# Interface edits in a minibinder against a xylose isomerase-like TIM barrel protein

The target was a xylose isomerase-like TIM barrel domain-containing protein.

Target sequence: MNSLRAARYPKCIATVCLSGTLPEKLEAAAAAGFDGIEIFENDLLNFDGSPARARQMAADLGLAIMLYQPFRDFEAMPRELFARNLARAERKFDVMAELGVETVLVCSNVQDIAIDDPARAADDLRQMAEAAAGRGLRLPYAVAGRHVGWP

Starting binder sequence: MYITIKVFIFDDVSKEQIKELYDMAKEFKGGSLVVVDPDGSASFSIYLKPNAKKKLSPEEIKKAVDFDKELQELLKELGVNNVILIVQID

Here is the predicted structure of the unmutated complex.
Amino acid sequence: MNSLRAARYPKCIATVCLSGTLPEKLEAAAAAGFDGIEIFENDLLNFDGSPARARQMAADLGLAIMLYQPFRDFEAMPRELFARNLARAERKFDVMAELGVETVLVCSNVQDIAIDDPARAADDLRQMAEAAAGRGLRLPYAVAGRHVGWP
Amino acid sequence: MYITIKVFIFDDVSKEQIKELYDMAKEFKGGSLVVVDPDGSASFSIYLKPNAKKKLSPEEIKKAVDFDKELQELLKELGVNNVILIVQID
């Protein structure tokens, strides 16, 4: 008998690419044999229930919530917007606690009013990362348009 | 339709380990590798997808599914354990 303890990575699918309501997407992912999901924020916002309820529904189906996305438009904004943006991040972290998810994908800020100052951007992101670390959260960061092309 | 595989690596990895993952991604014909440099964390993210401008045949879909298996086997061989893999089909 082969060992089910042999290491394999969970098979996870992004809800953004599925059709229907969040409960329907969770049911479809479980029926297809996935082990986990990445929740697209709009699916949660359109869900008629709490993030804690969504967490319970996923657990009942044997699905782990592995990643939440997206968090956009945070860094390098005019200084007067920083407190609002940090408060917005804290509210996102509260949702993550209700969901039981520890990882959120942060997307680089591409707004026209974003300040072209890498040191400012880095300092803003450092402060968010410190707030997240205090809650045990991880913030992988995706730079818009960055990729390695193939023929 | 195309298949995207997002790879989030939270272990420290060497340049050689990243190169092996990159070289494997080249075998996935028409794909894209997106390297995401996490700010302020030890995570490293690779975003693999085929060239999405054409419809995929059933055989190409099977190759994409098989590539996911090969990617997981390579990650095991490299000893990279703290990983999140997300499939996205568009």

All structures and binding changes were computed from modelled interfaces, and none was measured.

## Trial 1: V36P + D39R + L85I

Binder strand residue Val36 grazed target Tyr141, Leu85 packed against target Tyr9, and loop residue Asp39 had no lasting partner. Predicted affinity was essentially unchanged, and the starting design remained the parent sequence. Ile85 still met Tyr9, while Pro36 and Arg39 made no stable contact. Exchanging leucine for its isomer probably preserved the hydrophobic surface that mattered.

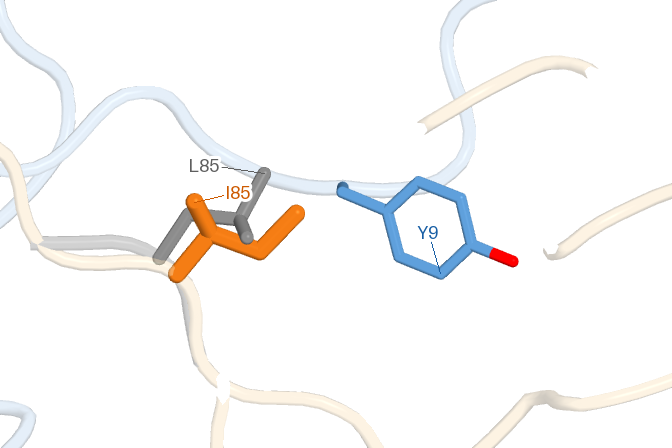
L85I beside target Tyr9, with the old side chain gray, the new one orange and target residues blue. Dashes in these pictures mark polar contacts in a single prediction; the text counts only contacts that most of the models share.

## Trial 2: K55Y + I61M + K62L

Binder loop residue Lys55 and second-helix residues Ile61 and Lys62 had no sustained contact with the target. Predicted affinity increased, and all three edits were carried forward. In a shifted pose, Tyr55 packed against target Cys17, Leu18 and Ser19, Met61 against target Ile13, and Leu62 against target Ala32 and Phe34. This largely nonpolar patch probably suited aromatic and aliphatic groups better than charged lysines, although no edit was tested alone.

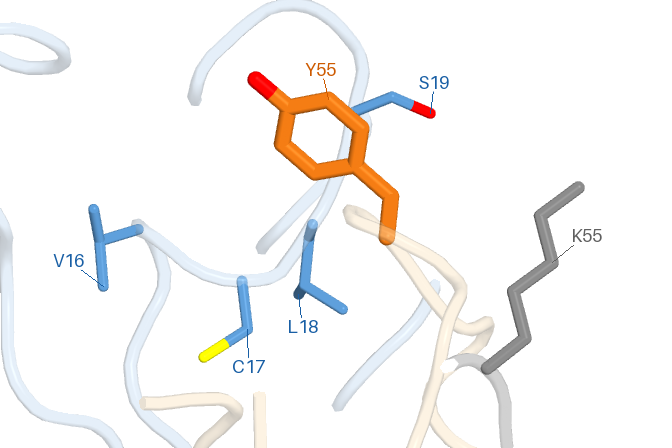
K55Y with target Val16, Cys17, Leu18 and Ser19, the old binder superposed on the new pose.

## Trial 3: V35T

Binder Val35, in the second strand, lightly touched target Tyr141 and Val143. The edit was favored by the calculation and entered the parent sequence. Thr35 only brushed Tyr141, but the pose moved: binder Asp66 formed a salt bridge with target Lys11, while binder Tyr55 lost some packing. Threonine retains valine's branched shape and adds a hydroxyl, which may have suited the nearby target backbone, though its own contacts did not explain the gain.

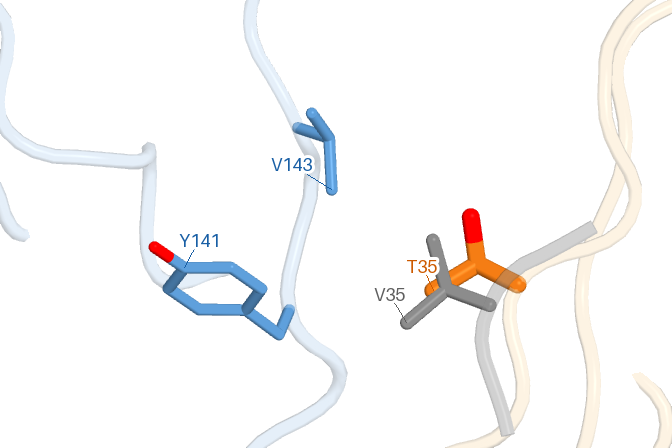
V35T with target Tyr141 and Val143.

## Trial 4: D39W + L48M + N81Q

In the binder's loops, Asp39 grazed target Arg138 and Asn81 grazed target Tyr9; strand residue Leu48 had no regular partner. Computed binding went down, and the edits were discarded. Trp39 reached target Ala129, while Met48 and Gln81 added nothing. As the pose shifted, binder Asp37 lost its packing on target Pro140 and its hydrogen bond to the target Tyr141 backbone. Accommodating the large indole may have cost more than it contributed.

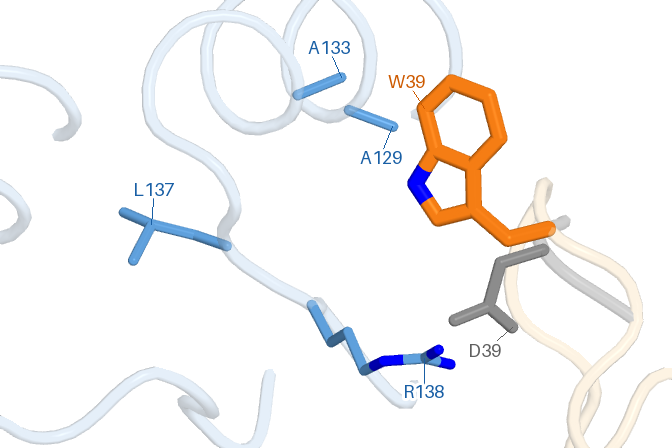
D39W with target Ala129, Ala133, Leu137 and Arg138.

## Trial 5: K29G + V80I + V83A

Binder Val80, in the loop before the fourth strand, hydrogen-bonded through its backbone to target Tyr9, against which Val83 packed. Lys29 had no steady partner. Predicted affinity was much lower, so the parent sequence stood. Ile80 and Ala83 kept those contacts, but the pose shifted and binder Leu78 left Tyr9. Extra bulk at position 80 or a flexible glycine in the second strand might have been responsible; the contacts did not settle it.

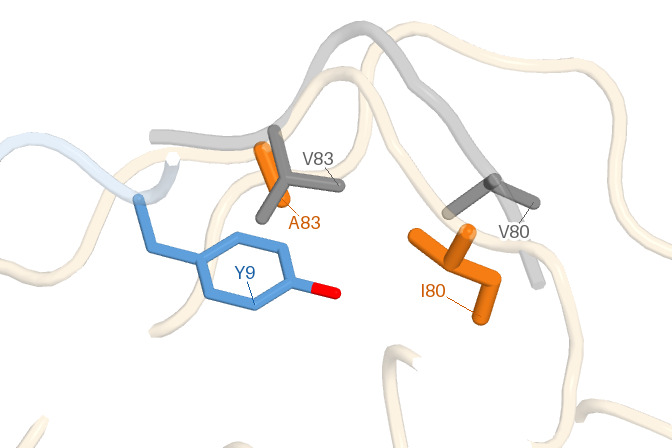
V83A and V80I around target Tyr9.

## Trial 6: F8N + D39V + V87E

Binder Phe8, in the first strand, rested on target Leu67, Leu105 and Pro140, and Asp39 brushed target Arg138. Val87, in the fourth strand, paired with the backbone of target Cys12 and Ala14 and packed against target Phe34. The combination was strongly disfavored by the calculation and dropped. No reliable pose emerged, so new contacts could not be assigned. Placing an amide and a carboxylate at hydrophobic sites plausibly imposed a heavy desolvation cost.

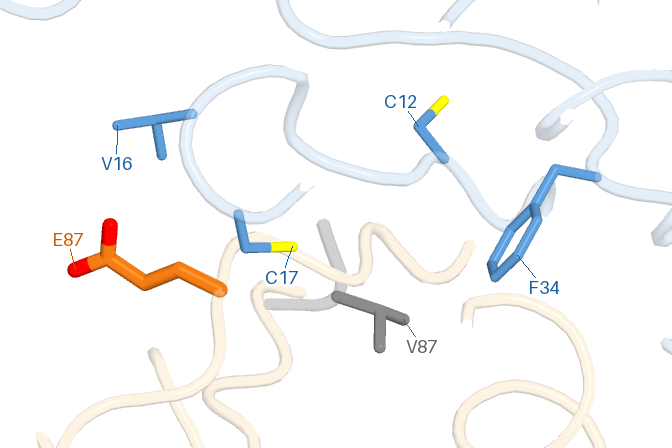
V87E with target Cys12, Val16, Cys17 and Phe34, the variant superposed on the earlier design's pose.

## Trial 7: D37E + L75Y + L78F

Binder Asp37 packed against target Pro140 and hydrogen-bonded to the target Tyr141 backbone, while helix residues Leu75 and Leu78 lay against target Tyr9. The modelled interaction got weaker, and the parent sequence was retained. Glu37 preserved its predecessor's contacts and Tyr75 added a hydrogen bond to the target Pro10 backbone, but Phe78 disengaged. Binder Val80 and Val83 also lost their hold on Tyr9, and the salt bridge to target Lys11 broke. The new rings may have crowded the space around Tyr9.

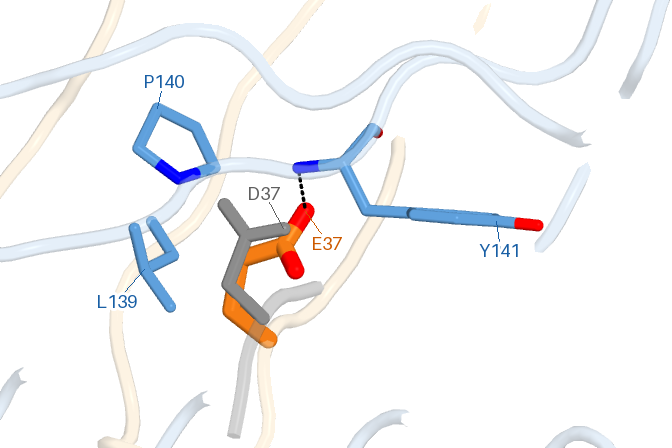
D37E with target Leu139, Pro140 and Tyr141.

## Trial 8: L78F + V80I + I84L

Binder Leu78 packed against target Tyr9, the Val80 backbone bonded to the same residue, and fourth-strand Ile84 touched target Met66. Predicted affinity decreased sharply, and none of the edits was kept. In the altered pose, Leu84 met target Cys12, Met66 and Leu67, Ile80 kept its bond, and Phe78 again had no stable contact. L78F and V80I had each appeared in an earlier unfavorable combination, suggesting that this end of the helix tolerated added bulk poorly.

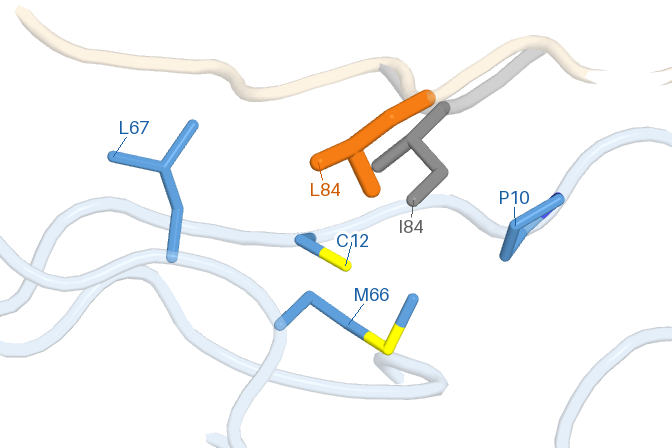
I84L with target Pro10, Cys12, Met66 and Leu67.

## Trial 9: T35I + L62V + Q88H

Binder Thr35 skimmed target Tyr141, Leu62 packed against target Lys11, Gly33 and Phe34, and fourth-strand Gln88 met target Ala14 and Cys17. Computed binding went down steeply, leaving the parent sequence in place. Ile35 remained peripheral, His88 added target Val16, and Val62 reached only target Ala32. The pose shifted and the Lys11 salt bridge disappeared. Loss of the hydroxyl at position 35 would fit trial 3, although valine's shorter reach and poorer helix propensity could also have contributed.

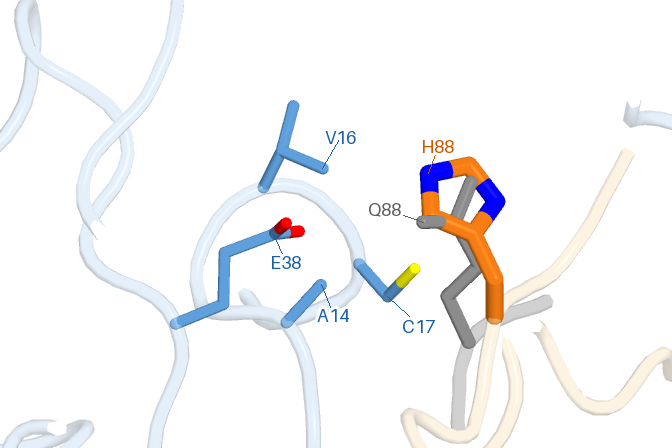
Q88H with target Ala14, Val16, Cys17 and Glu38.

## Trial 10: D68Q + N82E + V83A

Binder helix residue Asp68 and loop residue Asn82 lacked persistent partners, while Val83 packed against target Tyr9. The modelled interaction got stronger, and this variant became the parent sequence. Gln68 packed against target Lys11 and Phe34 and hydrogen-bonded to the target Cys12 backbone. Glu82 formed a salt bridge with target Arg138, and Ala83 made a backbone hydrogen bond with target Arg8. These polar pairings probably outweighed contacts lost as the pose moved, including binder Lys6's salt bridge to target Glu38. Since V83A also appeared in trial 5, it was evidently no guarantee of improvement.

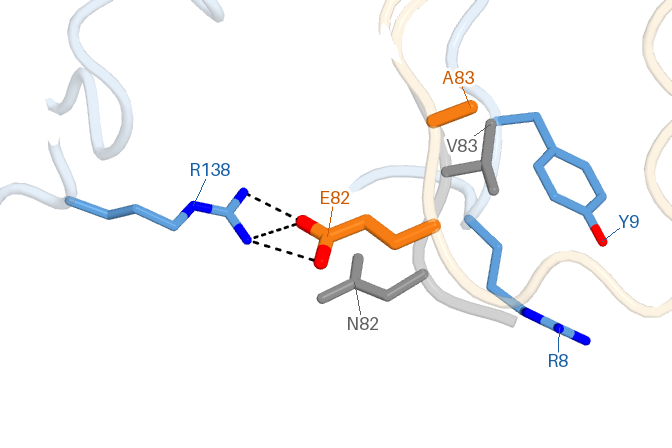
V83A and N82E with target Arg8, Tyr9 and Arg138.

## Trial 11: S45Q + K76E + I86S

Binder strand residue Ser45 had no stable contact, helix residue Lys76 lay against target Tyr9, and fourth-strand Ile86 packed against target Ile13 and Leu67. Predicted affinity held about level, so the edits were not adopted. Gln45 stayed unengaged, Glu76 added a salt bridge with target Arg5, and Ser86 hydrogen-bonded to target Glu38, which also regained binder Lys6. The polar gains may simply have balanced the lost isoleucine packing.

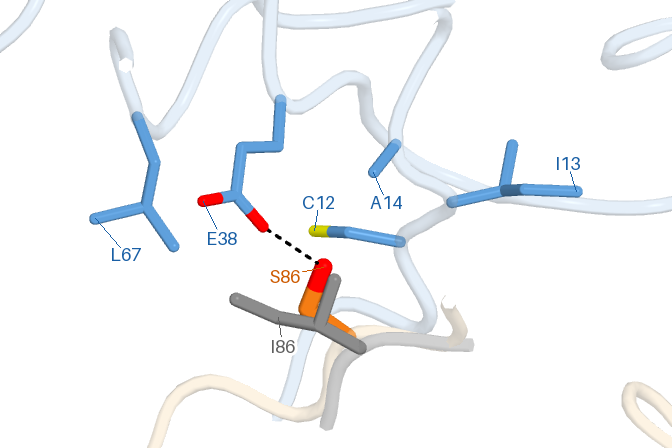
I86S with target Cys12, Ile13, Ala14, Glu38 and Leu67.

## Trial 12: D37S + I86V + V87I

Binder Asp37 touched target Tyr141 and Ala142, and Ile86 touched target Ile13 and Leu67. Val87 paired with the target backbone and packed against target Ile13 and Phe34. The calculation showed no clear preference, and the parent sequence stayed. Ser37 made only glancing contacts, Val86 met target Cys12, Ile13, Ala14 and Glu38, and Ile87 lost Phe34 but kept the backbone bonds. Exchanges between β-branched residues probably left the strand pairing undisturbed.

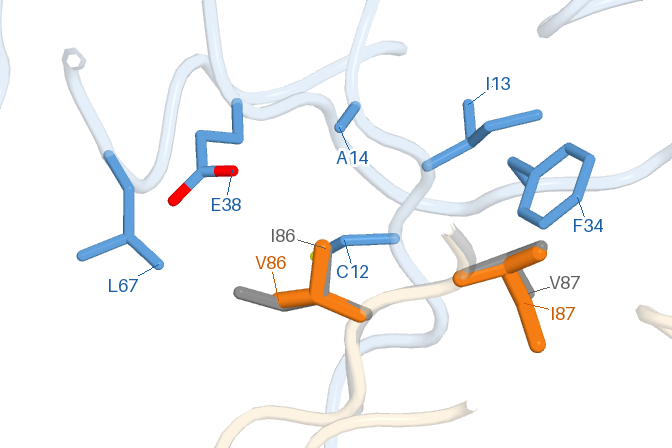
V87I and I86V with target Cys12, Ile13, Ala14, Phe34, Glu38 and Leu67.

## Trial 13: S43V + P58F + I86S

Binder Ser43, in the third strand, and Pro58, in the second helix, had no steady partners; Ile86 lay against target Ile13 and Leu67. Predicted affinity was higher, and all three edits were kept. Val43 packed against target Pro140, Phe58 covered target Ala31 and Ala32, and Ser86 bonded to target Glu38. Binder Lys6 regained its salt bridge, and Phe8 returned to target Leu67 and Pro140. Because I86S had accompanied no net gain in trial 11, the added hydrophobic packing was the likelier explanation.

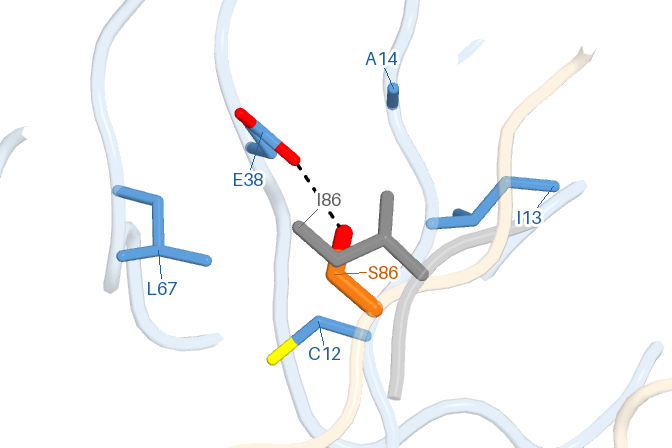
I86S with target Cys12, Ile13, Ala14, Glu38 and Leu67.

## Trial 14: K6P + F58M + S86E

Binder Lys6 and Ser86 both engaged target Glu38, through a salt bridge and a hydrogen bond respectively, while Phe58 covered target Ala31 and Ala32. Computed binding went down, and the variant was set aside. Pro6 lost the salt bridge, and Met58 packed against target Ala28 and Ala32. Glu86 bonded to the target Ile13 backbone but placed its negative charge beside Glu38. Replacing attraction with repulsion probably hurt, and proline may also have distorted the first strand.

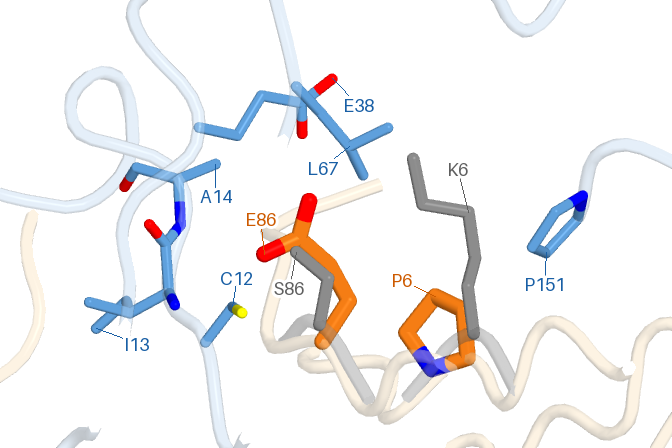
S86E and K6P with target Cys12, Ile13, Ala14, Glu38, Leu67 and Pro151.

## Trial 15: N51D

Binder loop residue Asn51 made no lasting contact with the target. Predicted affinity decreased, and the edit was not retained. Asp51 was equally unengaged, although binder Asp37 lost its packing on target Pro140 and binder Val65 left target Ala32. The contacts did not explain how this distant change acted.

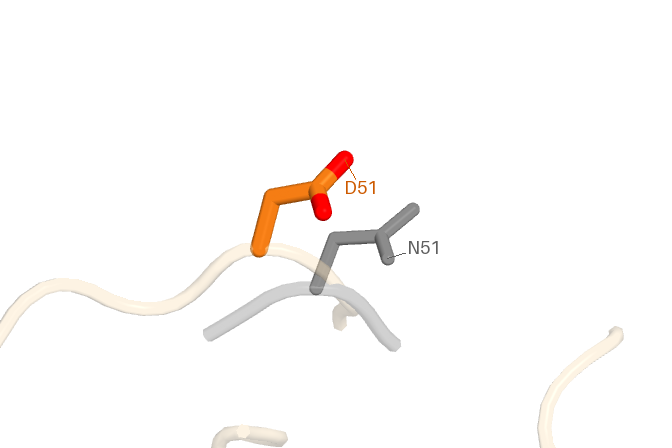
N51D, with no target residue close enough to be drawn.

## The final design and the target's preferences

The best design came from trial 13 and carried V35T + S43V + K55Y + P58F + I61M + K62L + D68Q + N82E + V83A + I86S. Its interface was confidently modelled, and its predicted affinity was far higher than that of the starting design.

Final binder sequence: MYITIKVFIFDDVSKEQIKELYDMAKEFKGGSLVTVDPDGSAVFSIYLKPNAKKYLSFEEMLKAVDFQKELQELLKELGVNEAILSVQID

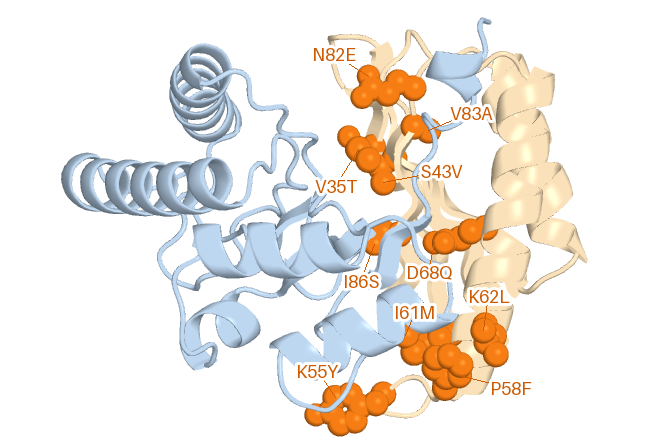
The final complex, with the target pale blue, the binder pale orange and side chains differing from the start as orange spheres.

The predictions favored a binder whose fourth strand paired, through positions 85 and 87, with the backbone of target Pro10, Cys12 and Ala14, with valine or isoleucine at 87. Hydrophobic side chains were preferred on both flanks. Binder Tyr55, Phe58, Met61 and Leu62 covered the surface around target Ile13, Leu18, Ala32 and Phe34, while binder Phe8 and Val43 met target Pro140, with Phe8 also reaching target Leu67 and Leu105.

The favored polar groups had specific partners: binder Lys6 and Ser86 at target Glu38, binder Glu82 at target Arg138, and binder Gln68 and Thr35 at the backbones of target Cys12 and Tyr141. Of these, only threonine at 35 was tested alone. With the caution that most edits came in groups, the predictions argued against extra bulk at binder positions 75, 78 and 80 around target Tyr9, an amide or charge at hydrophobic positions 8 and 87, and an acid at position 86 facing target Glu38.